Mutating a nanobody against an Actinomadura AfsR/SARP family regulator

The nanobody covered a patch of helices, short strands and loops on its target, an AfsR/SARP family transcriptional regulator from Actinomadura. This surface mixed nonpolar side chains with exposed backbone and charged groups. None of the binders was made or assayed, and all structures and binding effects are predictions.

Target sequence: MNFGILGPLTVWREGERLDLGTPKARVLLAVLLCHAGTPVPEDQLIGALWGDAPPKSAGKNVQTYVHRLRRRLGDPARVVRQGPGYLVSLVRDELDAARFEDLAAQGAPRRRPVSRRRRPAICAKR

Starting nanobody: QVQLVETGGGLVQPGGSLRLSCTASGFTVSSYQNTWYRQAPGKQRELVAVITAGDGNTNYTDSVRGRFTISRDNTKNMVYLQMNSLKPEDTAVYYCNVALSNSWGQGTQVTVSS

In silico complex, binder last:
């Protein structure tokens, strides 16, 4: 399975692009991919989904969106609860941004000071 | 760097069991999410099971849920996959990995054949 965040959000499975459904399901996955390898707290997911106007049932709604995301990915192992949040399970060669970063590091043989890397446009705060 | 060595594969009959082991060096397994992937001939590598850092929550792909169990032993710095009720469809090379690793071990072959 291959995830793309350098351009529009994409997911590919065995050469087929997956339909990720509604805008909220896409926002959920995008936030998780931007923090791949790190759990995203539920309150941060609520903020990304509804901004300043969360419904009273926002926590339950996140659980529902996670369930739907697992079904759309066709692999529930991809989205895992950890502590008060969720994360997407992947290795670096499955995410275009991570593959790009690793290829750039191979082409830069000198050590450079740690610097802030530009984030993919999809990962800019919404 | 992170090094991962998979062992415990073999030939089994349908309904049989195997326990795969993942020996990790260069990191502490409990500090990272650990995974098992598998790759059948002519197919892409697929995620099978995951165990989270710290709290040890698990999840599985639907085709193995209830049959496979991922676990870890922090004192031996090892990750396991207990595979029960094996089916011919489980025939693959199995790989362990750690979250956001860019390297793979050689894997261990599991063959389920009557």
């Amino acid at each position: 399975m291959n995830f793309g965040i350098l351009g529009p959000l994409t997911v590919w499975r065995e050469g087929e692009r997956l339909d990720l459904g509604t805008p909220k399901a896409r926002v959920l996955l995008a936030v998780l991919l931007c923090h791949a390898g790190t759990p995203v707290p539920e309150d941060q997911l609520i903020g990304a989904l509804w901004g300043d106007a969360p419904p009273k049932s926002a926590g339950k709604n996140v659980q529902t969106y996670v369930h739907r995301l697992r079904r759309r990915l066709g692999d529930p192992a991809r989205v895992v609860r950890q502590g008060p949040g969720y994360l997407v399970s992947l290795v670096r060669d499955e995410l275009d941004a991570a593959r790009f970063e690793d290829l750039a590091a191979q082409g830069a043989p000198r050590r450079r000071p740690v610097s802030r890397r530009r984030r993919p446009a999809i990962c800019a705060k919404r | 760097q992170v090094q991962l060595v998979e062992t415990g594969g073999g030939l089994v009959q349908p309904g049989g069991s195997l326990r795969l082991s993942c020996t990790a060096s260069g990191f502490t397994v409990s500090s990272y999410q650990n995974t098992w992937y598998r790759q059948a001939p002519g197919k892409q590598r697929e995620l099978v099971a995951v165990i989270t850092a710290g709290d040890g929550n698990t999840n599985y792909t639907d085709s193995v849920r209830g049959r496979f169990t991922i676990s870890r032993d922090n004192t031996k710095n090892m990750v396991y996959l207990q595979m029960n009720s094996l089916k011919p469809e489980d025939t693959a090379v199995y790989y362990c990995n750690v979250a956001l690793s860019n390297s793979w071990g050689q894997g261990t072959q599991v063959t389920v054949s009557s």

Numbering is sequential along each chain and follows no antibody scheme. Initially, the nanobody's CDR2 loop lay along target Pro76 to Gly83, and CDR1 reached target Ser89. CDR3 met target Ala36, Gly37 and Leu90 to Arg92, with framework residues making contacts alongside. Each mutant was compared with the parent sequence, meaning the best design up to that point.

1. The D55V, N97G, S101D mutant's affinity was estimated to be far lower than that of the parent sequence. Binder Asp55 had hydrogen-bonded to target Gly83, binder Asn97 had rested against target Val91, and binder Ser101 had paired backbones with target Arg92. The mutant could not be placed reliably, leaving the cause unresolved.

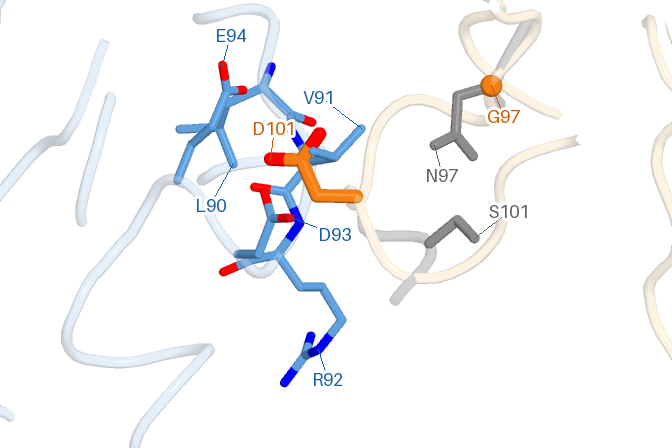
S101D and N97G on the parent's pose, with old side chains gray, new ones orange and target Leu90 to Glu94 blue. The close-ups each come from a single predicted structure, whose polar contacts are dashed; the text counts only contacts that most of the models share.

2. The computed binding call for L100F was a gain. Leucine had touched target Ala36, Gly37 and Arg92. Phenylalanine kept these contacts and the backbone bond to target Leu90, while also packing against Leu90, Val91, Leu95 and Ala98. The larger ring probably filled this mostly nonpolar pocket better, outweighing contacts lost elsewhere. L100F was carried forward.

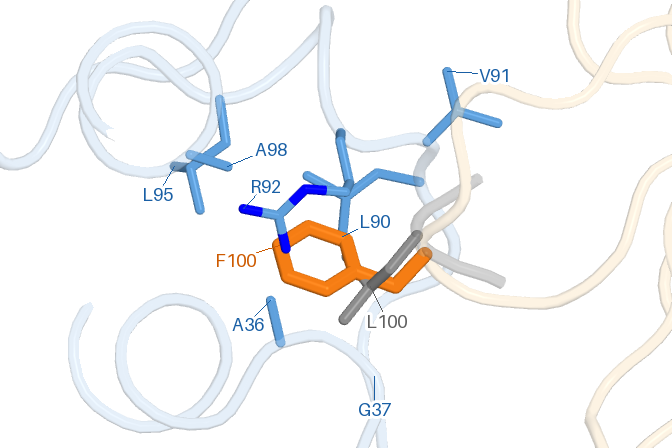
L100F among target Ala36, Gly37, Leu90, Arg92, Leu95 and Ala98.

3. The predicted outcome of D55E, F100Y and S101P was a large loss of binding. No dependable pose emerged. Proline lacks an amide hydrogen and restricts the backbone, so it may have disrupted the pairing of binder Ser101 with target Arg92, although its effect was not isolated.

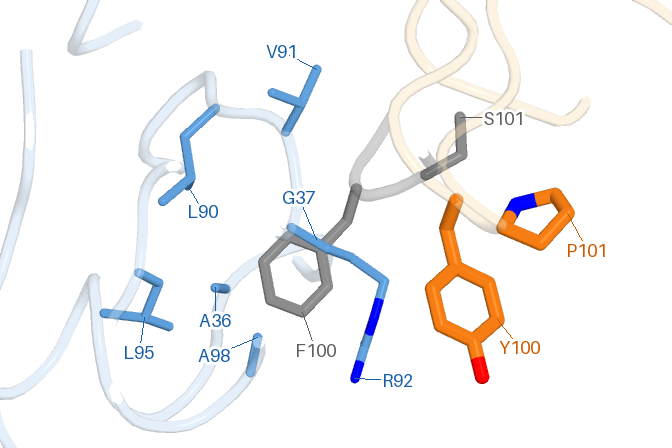
F100Y and S101P on the parent's pose, near target Leu90, Val91 and Arg92.

4. With A53L and F100E, affinity was estimated to fall far below that of the parent sequence. Binder Leu53 gained a backbone hydrogen bond to target Gln82, but binder Glu100 only grazed target Arg92. A carboxylate is costly to bury and plausibly made a poor substitute for the ring.

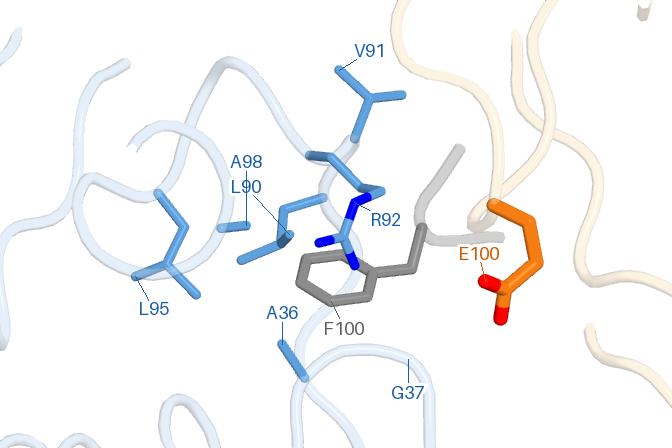
F100E with target Ala36, Leu90, Arg92 and Leu95.

5. The modelled binding call for V50M, F100P and N102D was a large loss. Without a trustworthy pose, the reasons were conjectural. Proline removed the binder's aromatic ring, and N102D put a negative charge where asparagine had hydrogen-bonded to the target's own Asp102.

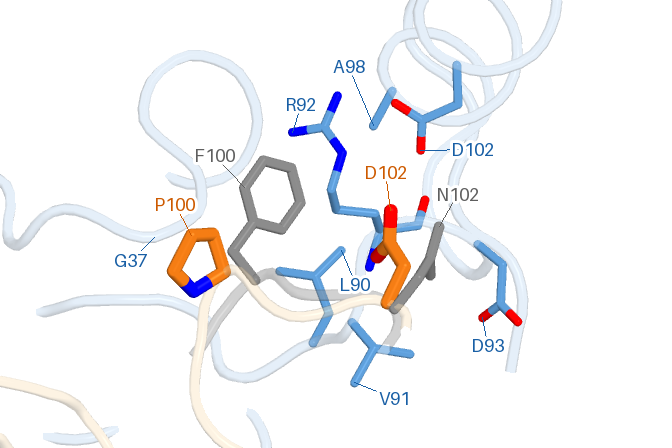
F100P and N102D on the parent's pose, near target Leu90, Arg92 and Asp102.

6. The expected outcome of D55E and F100L was a large loss of binding. Binder Glu55 lacked aspartate's bond to the target Gly83 backbone, the restored leucine scarcely reached target Arg92, and binder Ser101 lost its backbone pairing. This suggested a loosened CDR3, though the two mutations were not separated here.

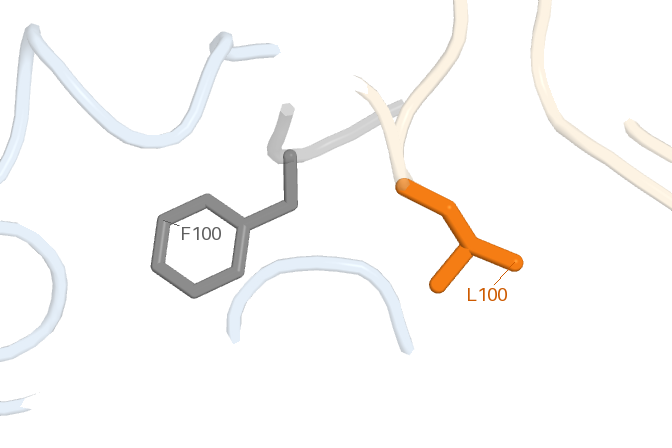
F100L, with the parent laid onto the mutant's pose.

7. The Q33E, V50I, F100L mutant's affinity was estimated to be far lower than the parent's. The mutations altered the binder's partners for target Ser89 and Val80 and again removed the ring. The modelled complex was too uncertain to show which change mattered.

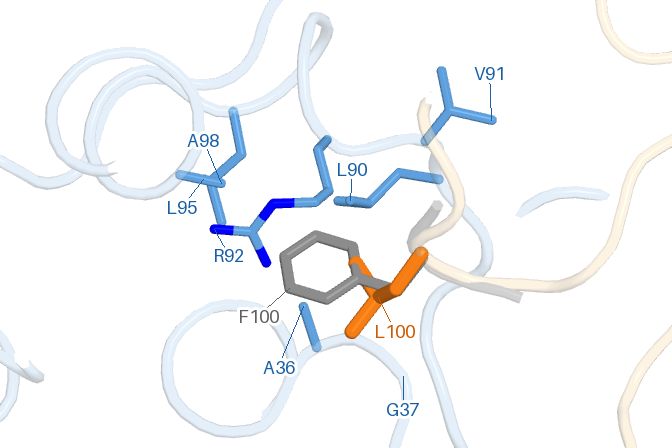
F100L with target Ala36, Gly37, Leu90 and Arg92.

8. The computed binding call for A53S, F100L and S101R was a large loss. Binder Ser53 added hydrogen bonds to target Gln82, but binder Leu100 and Arg101 merely brushed the target. The extra CDR2 bonds apparently could not replace CDR3's packing and backbone pairing.

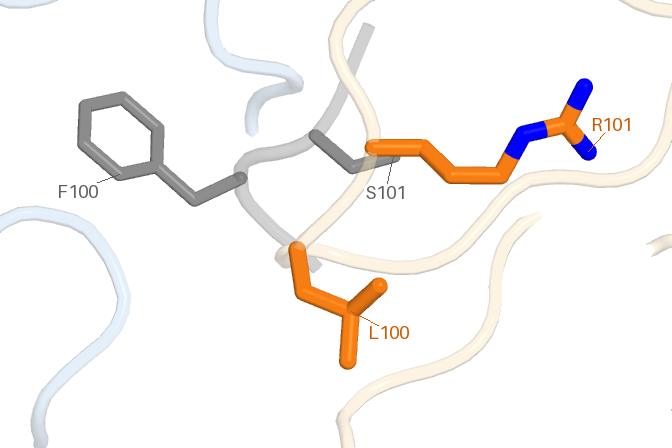
F100L and S101R, with the parent laid onto the mutant's pose.

9. The predicted outcome of V50W was a loss of binding. Valine had sat against target Val80, whereas tryptophan lay on target Pro76 and Ala77. The nanobody shifted, losing the contacts of its Gln33 with target Ser89 and its Tyr37 with target Val91. The indole was probably too bulky for the original fit.

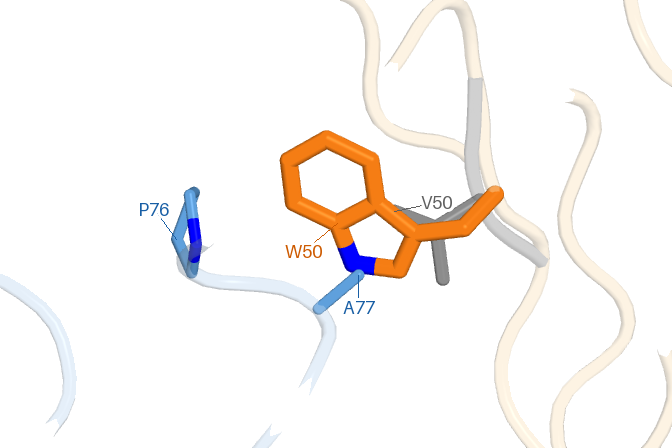
V50W beside target Pro76 and Ala77, with the parent laid onto the mutant's pose.

10. With N34M, D55E and A99G, affinity was estimated to be higher than that of the parent sequence. Binder position 34 still made no lasting target contact, Glu55 kept the bond to target Gly83, and binder Gly99 only skimmed target Leu90. These contacts did not explain the gain. All three mutations were carried forward.

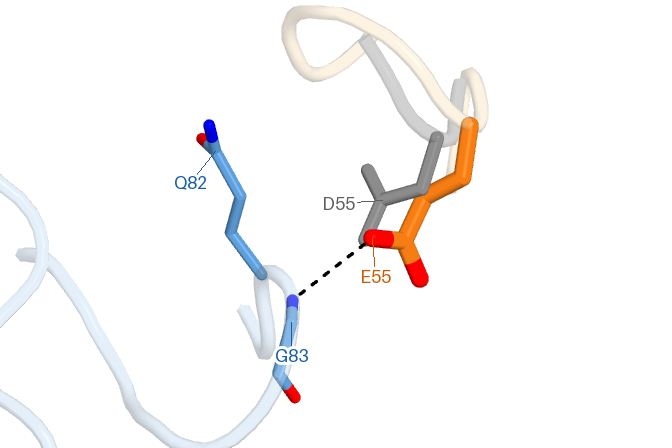
D55E beside target Gln82 and Gly83.

11. The modelled binding call for G54N was no real change. Glycine had made no persistent contact, and asparagine hardly reached target Gln82, consistent with a position on the rim of the interface. The parent sequence was retained.

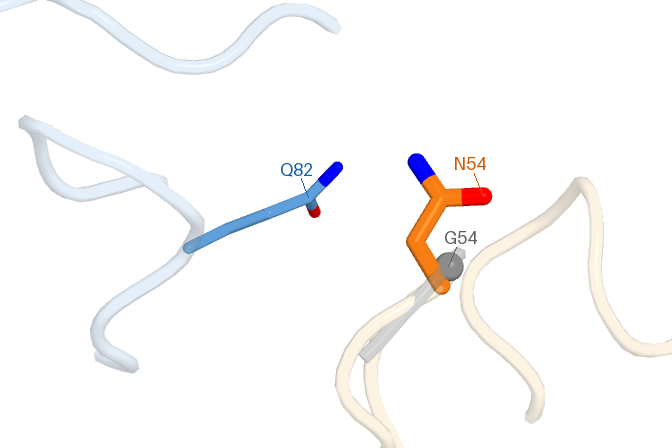
G54N beside target Gln82.

12. The expected outcome of A53D was a loss of binding. Aspartate hydrogen-bonded to target Gln82, which alanine had only grazed, but binder Val50 lost contact with target Ala77. The new bond may not have repaid the cost of stripping water from a charged group.

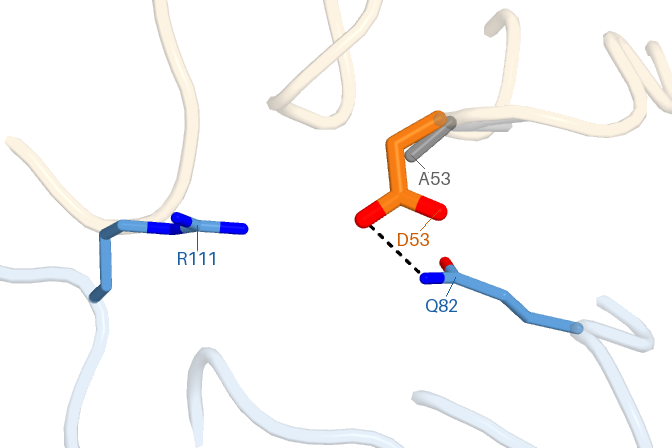
A53D with target Gln82 and Arg111.

13. The G99Y, F100Y mutant's affinity was estimated to be higher than the parent's. Where glycine had offered little, binder Tyr99 packed against target Gly37 and Leu87 and hydrogen-bonded to the Gly37 backbone. Binder Tyr100 kept much of phenylalanine's packing, paired backbones with target Leu90 and hydrogen-bonded to target Arg92. Rings with polar tips seemed to suit this mixed surface, though neither could be credited alone. Elsewhere, binder Arg45 gained a salt bridge to target Asp93, while binder Glu55 and Asn57 lost their bonds to the target backbone. Both mutations entered the parent sequence.

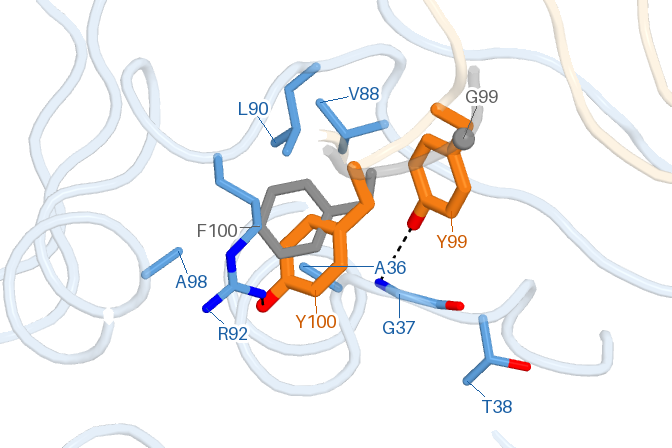
G99Y and F100Y among target Ala36, Gly37, Leu90 and Arg92.

14. The computed binding call for Y100A and S101R was a large loss. Both new residues made only glancing contact with target Arg92. Their backbone pairing with target Leu90 and Arg92 was gone, as was binder Tyr99's bond to target Gly37. Alanine was probably too small for the pocket, although arginine may have contributed.

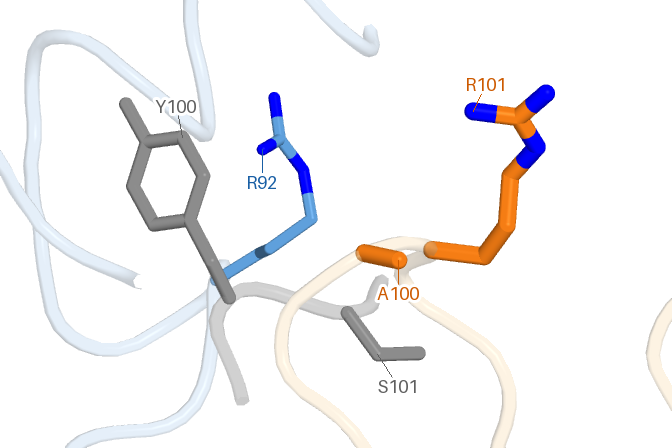
Y100A and S101R near target Arg92, with the parent laid onto the mutant's pose.

15. The predicted outcome of Q33S, Y99L and Y100F was a loss of binding. Binder Ser33 bonded to target Gln82 instead of Ser89. Binder Leu99 and Phe100 still packed against the target, but lacked the tyrosines' hydrogen bonds to its Gly37 and Arg92, and the salt bridge to target Asp93 disappeared. These polar contacts may have mattered collectively.

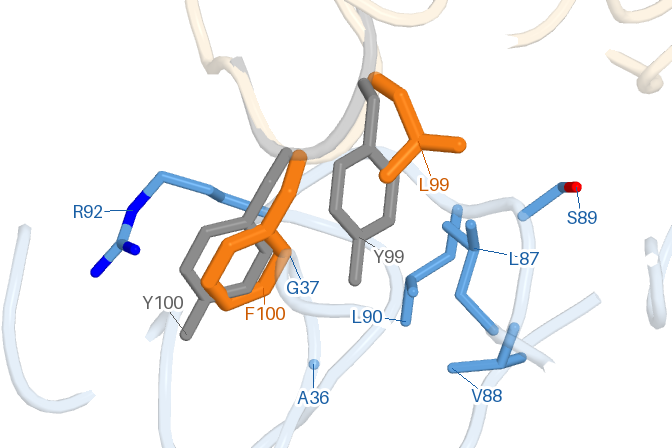
Y99L and Y100F among target Gly37, Leu87, Ser89, Leu90 and Arg92.

16. With N59V and Y100D, affinity was estimated to be far below that of the parent sequence. Binder Val59 touched target Ala77 and Val80 but gave up asparagine's bond to the Pro76 backbone. Binder Asp100 scarcely met target Arg92. As with glutamate earlier, a charge opposite to the arginine's seemed no substitute for aromatic packing.

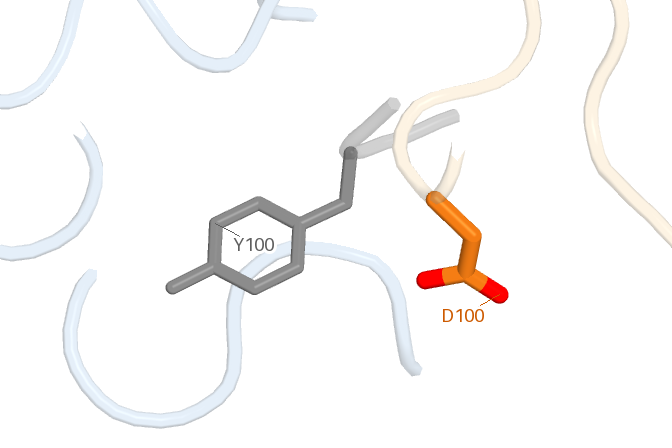
Y100D, with the parent laid onto the mutant's pose.

17. The modelled binding call for S101G was a loss. The backbone bond to target Arg92 disappeared, along with binder Tyr99's bond to target Gly37. Glycine can form the same backbone bonds as serine, so its greater flexibility probably unsettled the loop.

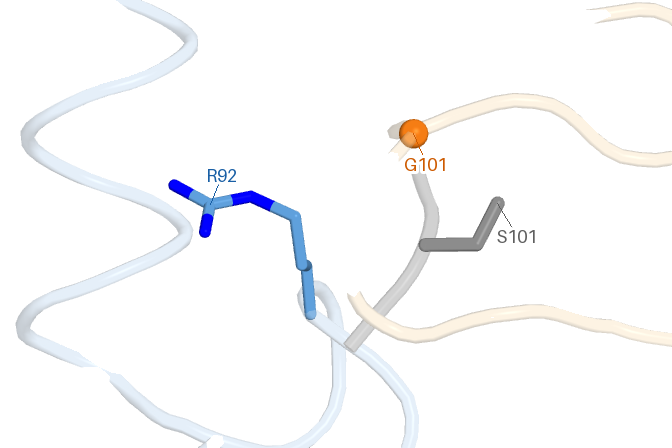
S101G beside target Arg92.

The best design was mutant 13, predicted to bind far better than the starting nanobody. Its net mutations were N34M, D55E, A99Y and L100Y.

Final sequence: QVQLVETGGGLVQPGGSLRLSCTASGFTVSSYQMTWYRQAPGKQRELVAVITAGEGNTNYTDSVRGRFTISRDNTKNMVYLQMNSLKPEDTAVYYCNVYYSNSWGQGTQVTVSS

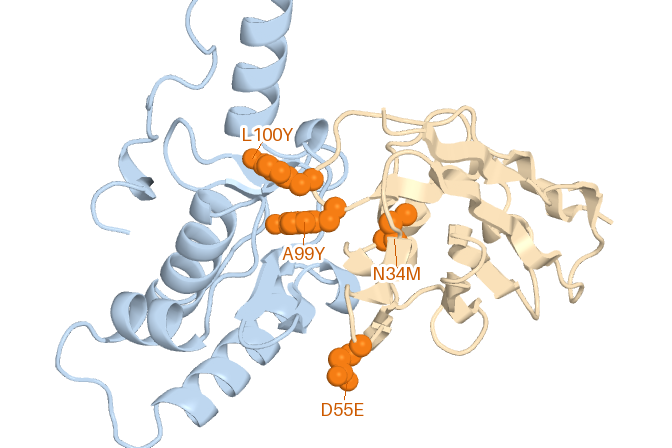
The final complex, with the target pale blue, the binder pale orange and side chains that differ from the start as orange spheres.

Against this target, the predictions favored an aromatic residue at binder position 100, lying against target Ala36, Gly37, Leu90, Arg92 and Ala98. Tyrosines at both 99 and 100 fared best, combining packing with hydrogen bonds, beside a Ser101 that paired backbones with target Arg92. In CDR2, compact Val50 and Ala53 were preferred to tryptophan and aspartate, respectively. The best model also kept binder Gln33 on target Ser89, binder Asn59 on target Pro76, and framework Tyr37, Arg45 and Trp104 around target Val91, Asp93 and Glu94, although their individual contributions were not tested.

The predictions disfavored glycine at binder position 101. Every mutant that gave up the ring at 100, or put proline or a charge at 101, also fared far worse, always in company with other mutations. New hydrogen bonds to target Gln82 did not rescue designs that had lost their CDR3 contacts.